Mutating a minibinder against 4-amino-4-deoxychorismate lyase

The target was 4-amino-4-deoxychorismate lyase from Cytophagales.

Target sequence: MYPLLETIRCEGGKFYNLEAHQQRVNRAFQELWPQETPIQLQEYLQISTKLNIKQSYKYRIVYGLQVKEITITPYRIRPIQSLRLIEAPELQYHHKKEDRNALKVLFDQRGDCDDILITQNGYLTDTYYCNLACWNGKQWLTPENPLLRGTQRAKLIQEKVIIPASIHQNDLKNFEKVMLFNAMIDPEVLVVDVDNISFNR

Starting binder sequence: MIEFDFEFELNGKVYRVDSFEIYYSPNGNSVIFEVIVVNDDDDDDIIVSVVMPNREYERMGGNISALIFRLQLKVIEILSDLVREE

Here is the predicted structure of the unmutated complex.
Amino acid sequence: MYPLLETIRCEGGKFYNLEAHQQRVNRAFQELWPQETPIQLQEYLQISTKLNIKQSYKYRIVYGLQVKEITITPYRIRPIQSLRLIEAPELQYHHKKEDRNALKVLFDQRGDCDDILITQNGYLTDTYYCNLACWNGKQWLTPENPLLRGTQRAKLIQEKVIIPASIHQNDLKNFEKVMLFNAMIDPEVLVVDVDNISFNR
Amino acid sequence: MIEFDFEFELNGKVYRVDSFEIYYSPNGNSVIFEVIVVNDDDDDDIIVSVVMPNREYERMGGNISALIFRLQLKVIEILSDLVREE
């Protein structure tokens, strides 16, 4: 079985949303390895003296029954100003490792856009890197059936910053902009104008 | 004494090992192989750690060359993925 992945933000010596990351690990163990004790992420989250306290870092933890790999890299947000709609009705990604190649094949179809916006049966889901929400002038609406239920998405729903809804690609003209977010990217930091979303030909 | 020292070029940039450490995980059940990689153009280090259960490490005992080779391939793989994501 391919290992699972957690991506944890570290900035200013602080690990963000660690409790939610641990809960996702615990649920994975309950579903896949119910007789096994879940790994404890905190045991692997050491602040190296070589880290720059002013820098954002991505802690990438790959695990199965045990932790297998830890990667700590400086993180900077990629500029994304355009998205290409790509229809993928059969894509399943609730286990990251199994669908990685399929996601890369779709991403390579972005053409001159910076990222893709994946649709299933015409309904919005995720970009290659992020969950998303659309601004209608009053509320941020997030696709109710994303490919990946990210930890930041869960937090923003709980805080009522974003509201789940079915969003069809034909409804995009009713929105002004789309924000992209994930564990590393806060809401409203990465925003794409709806006019910069291109339909796949 | 295990030496882990290599350079490689990716997209016109040279990456090299700055340091290599081997230590036990805090719970003592695993060995952690930590590689710090630097690049000529960037100020920030990249830290790559591979975690191995003690039993597996003990079984590999005298086969240090195979361990080093596996670590080199893994570091290159991770850095190649990071460059593609940028």

All structures and binding outcomes described here were computed predictions, not measurements.

Variant 1. E9V+E85Y changed two glutamates of the starting binder. E9, in strand 1, had no lasting target contact, while E85, in helix 2, made a backbone hydrogen bond to target Y129. After these mutations, predicted affinity was higher, and this variant became the template. V9 stayed off the interface, but Y85 lay against target R100 and N101, hydrogen-bonded to N101 and made a backbone hydrogen bond to target Y128. Tyrosine's broad ring and polar tip probably suited this patch, although neither mutation was tested alone.

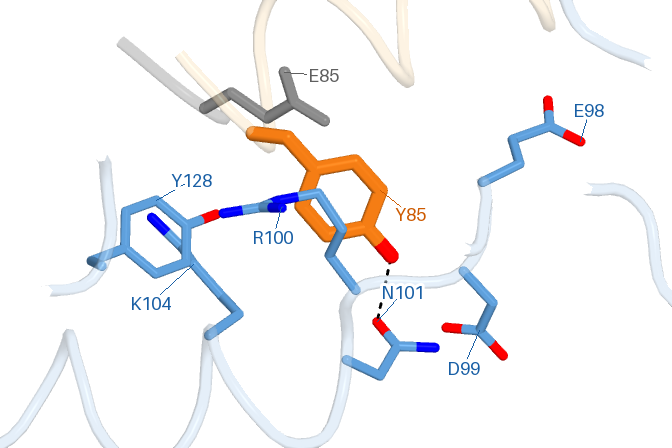
E85Y near target R100, N101 and Y128, with the old binder laid onto the new pose (old side chain gray, new one orange, target residues blue). The close-ups each come from a single predicted structure, whose polar contacts are dashed; the text counts only contacts that most of the models share.

Variant 2. I47H+E86D altered strand 5 and the binder's last residue. I47 rested on target I72 and paired backbones with it; E86 formed a salt bridge with target K58 and backbone hydrogen bonds to target R78 and Y129. In this binder, the pair sharply reduced predicted binding. H47 kept the I72 contacts, while D86 held only the salt bridge. Histidine may have been too polar beside isoleucine, or aspartate too short to position the chain end.

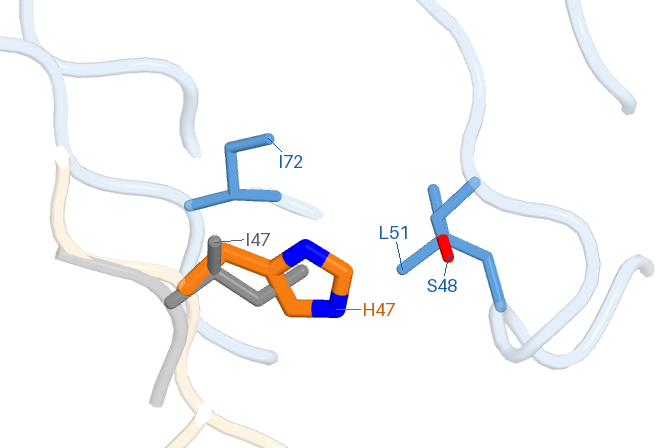
I47H with target S48, L51 and I72.

Variant 3. N27L+D45F replaced two loop residues: N27, which grazed target E43 and Y44, and D45, which grazed target I72 and P74. The mutations left predicted binding about as it was, and the template was retained. F45 settled against target K50, L51 and Y57, and L27 brushed target E43, but binder P26 lost its contact there. Gains and losses may have cancelled.

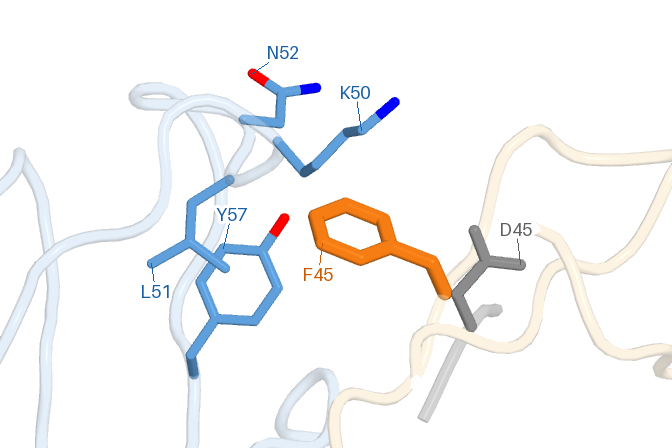
D45F with target K50, L51 and Y57.

Variant 4. E34D+I36L lay in strand 4, where E34 lightly touched target K50 and I36 leaned on it. In summary, the prediction was a setback. L36 still met K50, but D34 had no stable partner, and binder V51 lost its backbone pairing with target K68. Even these conservative changes in length and branching may have disturbed the neighboring strand.

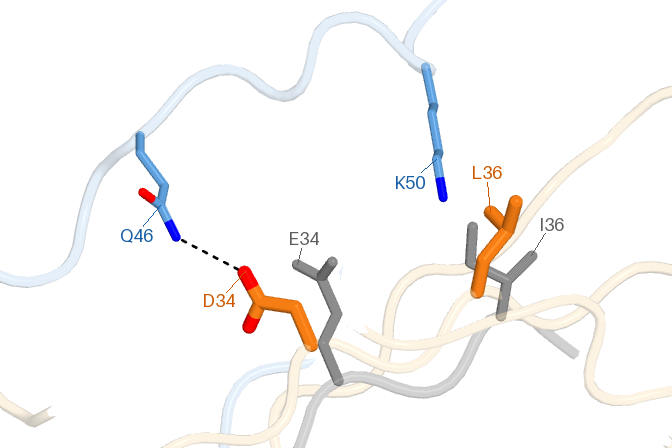
E34D+I36L with target Q46 and K50.

Variant 5. V48W+Y85L replaced V48, which sat against target T71, and the tyrosine at target R100 and N101. The predicted outcome was a large loss of affinity. W48 kept the T71 contact and hydrogen-bonded to target E69, but L85 had no lasting contact and the binder shifted. Losing the tyrosine's interactions, accommodating a bulky tryptophan, or both could have been responsible.

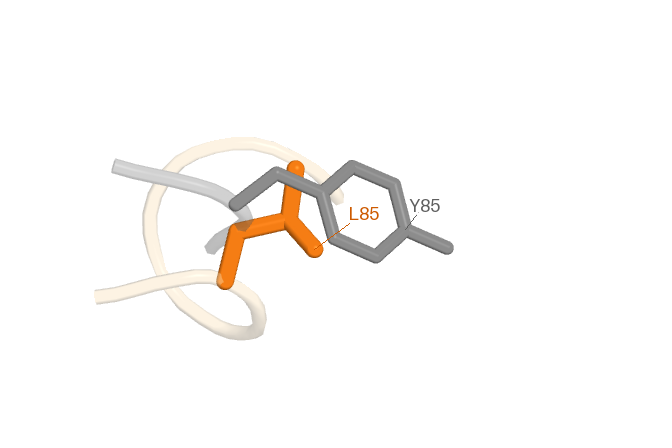
Y85L, with the old binder laid onto the new pose and no target residue near enough to draw.

Variant 6. S49N+P53E changed strand 5, where S49 paired backbones with target I70 and P53 skimmed target Q66. The mutant was classed as affinity-reducing in the prediction. N49 kept its pairing and nestled against I70, and E53 hydrogen-bonded to Q66. Farther away, hydrogen bonds from binder Y85 to target N101 and from binder E86 to target Y129 disappeared, perhaps outweighing the local gains.

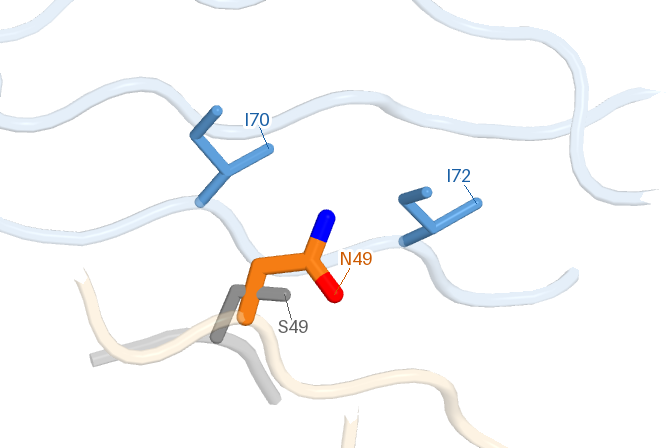
S49N with target I70 and I72.

Variant 7. V48L+I78H replaced the valine against target T71 and a helix 2 isoleucine against target E69. After these mutations, modelled affinity was far lower. The binder shifted: L48 met target T73 instead, H78 had no stable contact, and binder V51 lost its backbone pairing with target K68. The original beta-branched, nonpolar side chains may have helped seat the strand and helix together.

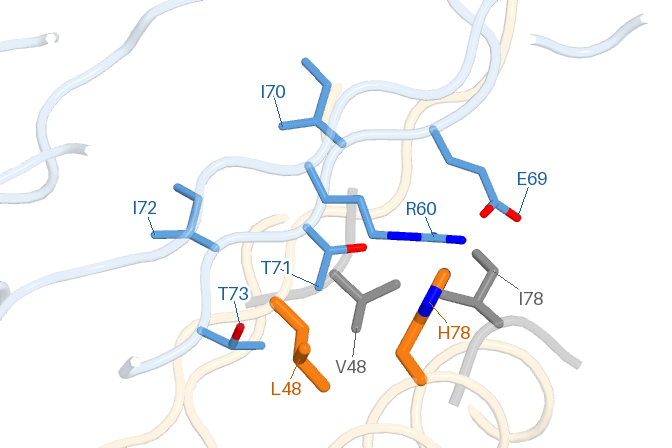
V48L+I78H with target E69, T71 and T73.

Variant 8. Y23F+S49R changed Y23, a strand 3 residue with no persistent target contact, and S49, the backbone partner of target I70. In this binder, the pair boosted predicted binding and was carried into the template. F23 now touched target Q46. R49 kept the backbone pairing, lay along target Q46, I70 and I72, and hydrogen-bonded to the Q46 backbone. Arginine plausibly offered a reach that serine and asparagine lacked, though its effect was not separated from that of F23.

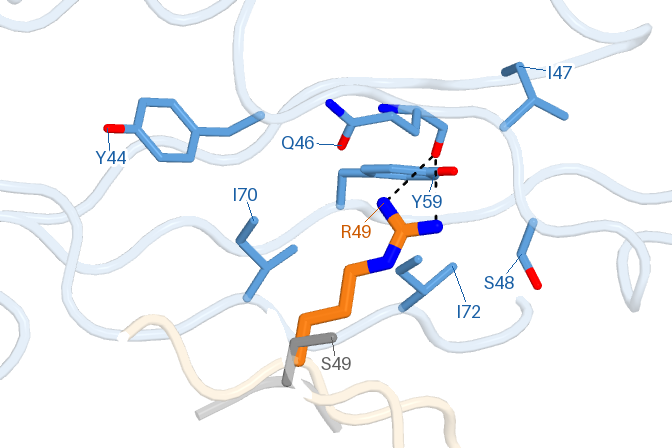
S49R with target Q46, I70 and I72.

Variant 9. N27S+L79M replaced N27, which in this template touched and hydrogen-bonded to target E43, and L79, a helix 2 residue off the interface. The mutations strengthened predicted binding, giving a new template. S27 made backbone and side-chain hydrogen bonds to E43, while M79 found no steady partner. Binder S25 and S30 gained hydrogen bonds to target E43 and Y44, respectively, and binder E86 gained a salt bridge with target R60. The small serine may have let the loop settle, but an indirect contribution from M79 remained possible.

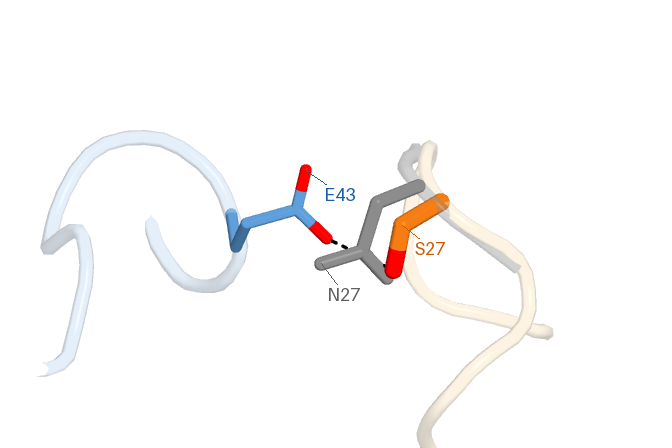
N27S with target E43.

Variant 10. S27Y+V50Q replaced the serine bonded to target E43 and a strand 5 valine that only brushed target K68. The computed result amounted to a major setback. Q50 stayed marginal, and Y27 lay against E43 without hydrogen bonding. Binder S25 and P26 also lost their hold on E43, suggesting that the large ring displaced the loop, although V50Q could have contributed.

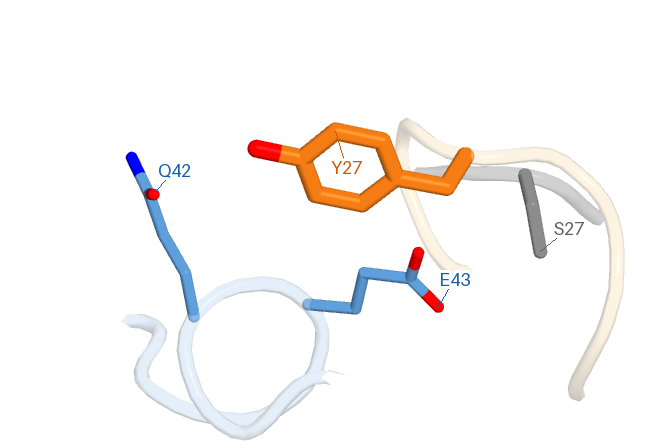
S27Y with target Q42 and E43.

Variant 11. L82T+E86L changed L82, which leaned from helix 2 onto target R60, and E86, which formed salt bridges with target K58 and R60 and a backbone hydrogen bond to target R78. A loss of affinity was predicted. T82 merely grazed target T71, L86 barely reached R78, and binder Y85 lost contact with target D99 and R100. Removing an acid from this basic patch, together with the nearby leucine, probably loosened the helix end.

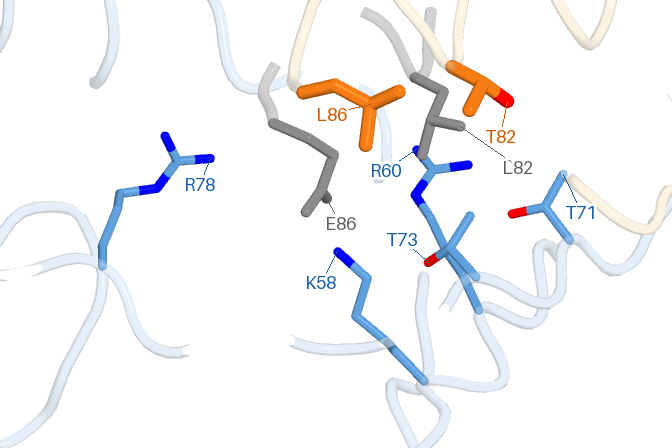
L82T+E86L with target K58, R60, T71 and R78.

Variant 12. I32D+Y85H replaced I32, in strand 4 at the fringe of target Y44 and Q46, and Y85, now spread over target D99, R100 and N101 and hydrogen-bonded to D99. The prediction classed this mutant as strongly affinity-reducing. H85 touched R100 and hydrogen-bonded to target R60 and the backbone of target E98. D32 had no stable partner, and binder F23, S25 and S27 lost interactions. A charge at a formerly nonpolar position may have unsettled that region.

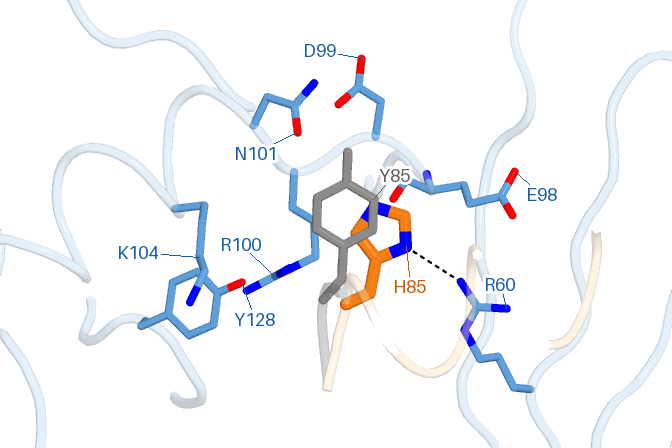
Y85H with target R60, E98 and R100.

Variant 13. F23R+S27I replaced the ring against target Q46 and the serine bonded to target E43. After these mutations, expected affinity was much lower. The binder adopted a different pose, with R23 salt-bridged to target E69 and I27 just reaching target Q66. The new salt bridge evidently did not compensate for losing the earlier arrangement.

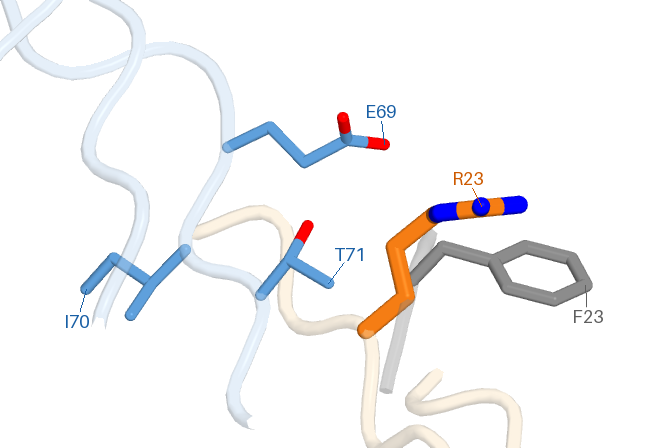
F23R near target E69, I70 and T71, with the old binder laid onto the new pose.

Variant 14. E21W+Y85H changed E21, a strand 3 residue salt-bridged to target K50, and the tyrosine over target D99, R100 and N101. In this binder, the pair reduced modelled binding. W21 rested on K50 without charge pairing, and H85 only skimmed target E98, R100 and N101. Histidine was probably a poor substitute for the longer tyrosine. The steeper drop in variant 12, which shared Y85H, suggested that I32D was more costly than E21W.

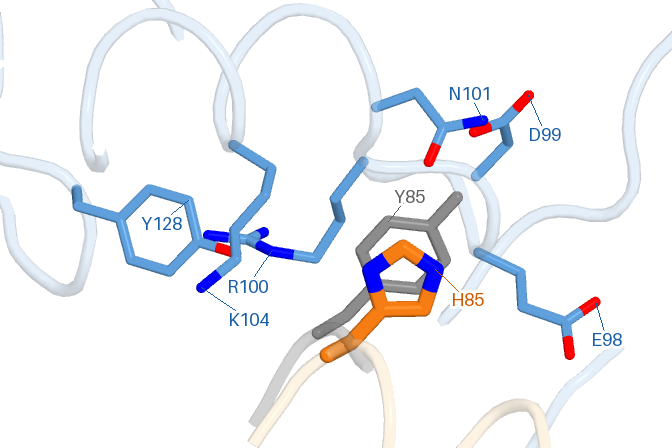
Y85H with target E98, R100 and N101.

Variant 15. E21F+Y85P again replaced the glutamate paired with target K50 and the tyrosine over target D99, R100 and N101. The mutations weakened predicted binding. Neither new residue held a target contact, and binder L82 parted from target R60. Proline lacks both tyrosine's aromatic ring and a backbone NH, so it may have disturbed the helix end as well as vacating the patch.

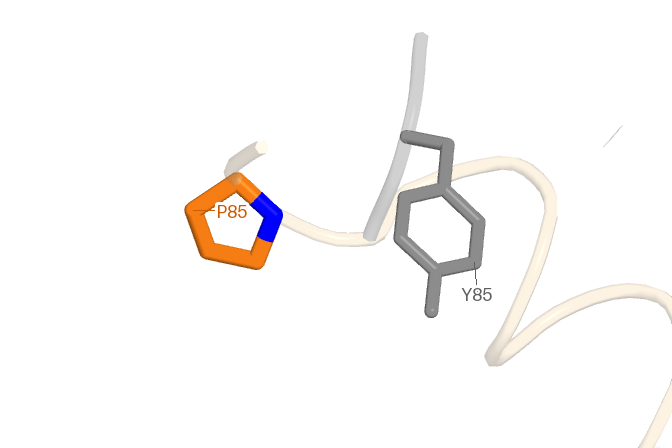
Y85P, with the old binder laid onto the new pose and no target residue near enough to draw.

The best design was variant 9, which carried E9V+Y23F+N27S+S49R+L79M+E85Y. It was predicted to bind far better than the starting binder, with a confidently modelled interface.

Final binder sequence: MIEFDFEFVLNGKVYRVDSFEIFYSPSGNSVIFEVIVVNDDDDDDIIVRVVMPNREYERMGGNISALIFRLQLKVIEIMSDLVRYE

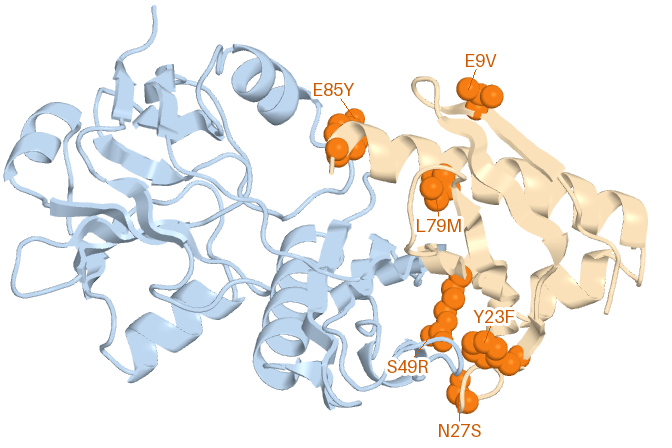
The final complex, with the target pale blue, the binder pale orange and side chains that differ from the start as orange spheres.

The predictions favored a binder strand whose I47, R49 and V51 paired backbones with target I72, I70 and K68, with the long arginine also reaching target Q46. Around it, they favored nonpolar binder residues: F23 at target Q46, I36 at target K50, I78 at target E69 and L82 at target R60. A small hydrogen-bonding serine at binder position 27 suited target E43, and glutamate at 21 complemented target K50. At the binder's end, they preferred tyrosine at 85 for target D99 to N101, and glutamate at 86 for target K58 and R60.

The predictions disfavored replacing that tyrosine, shortening or neutralizing the terminal glutamate, enlarging binder V48, putting bulky residues in place of binder S27, and making binder positions 32, 47, 78 or 82 polar. Because mutations came in pairs, these preferences for individual positions remained inferences.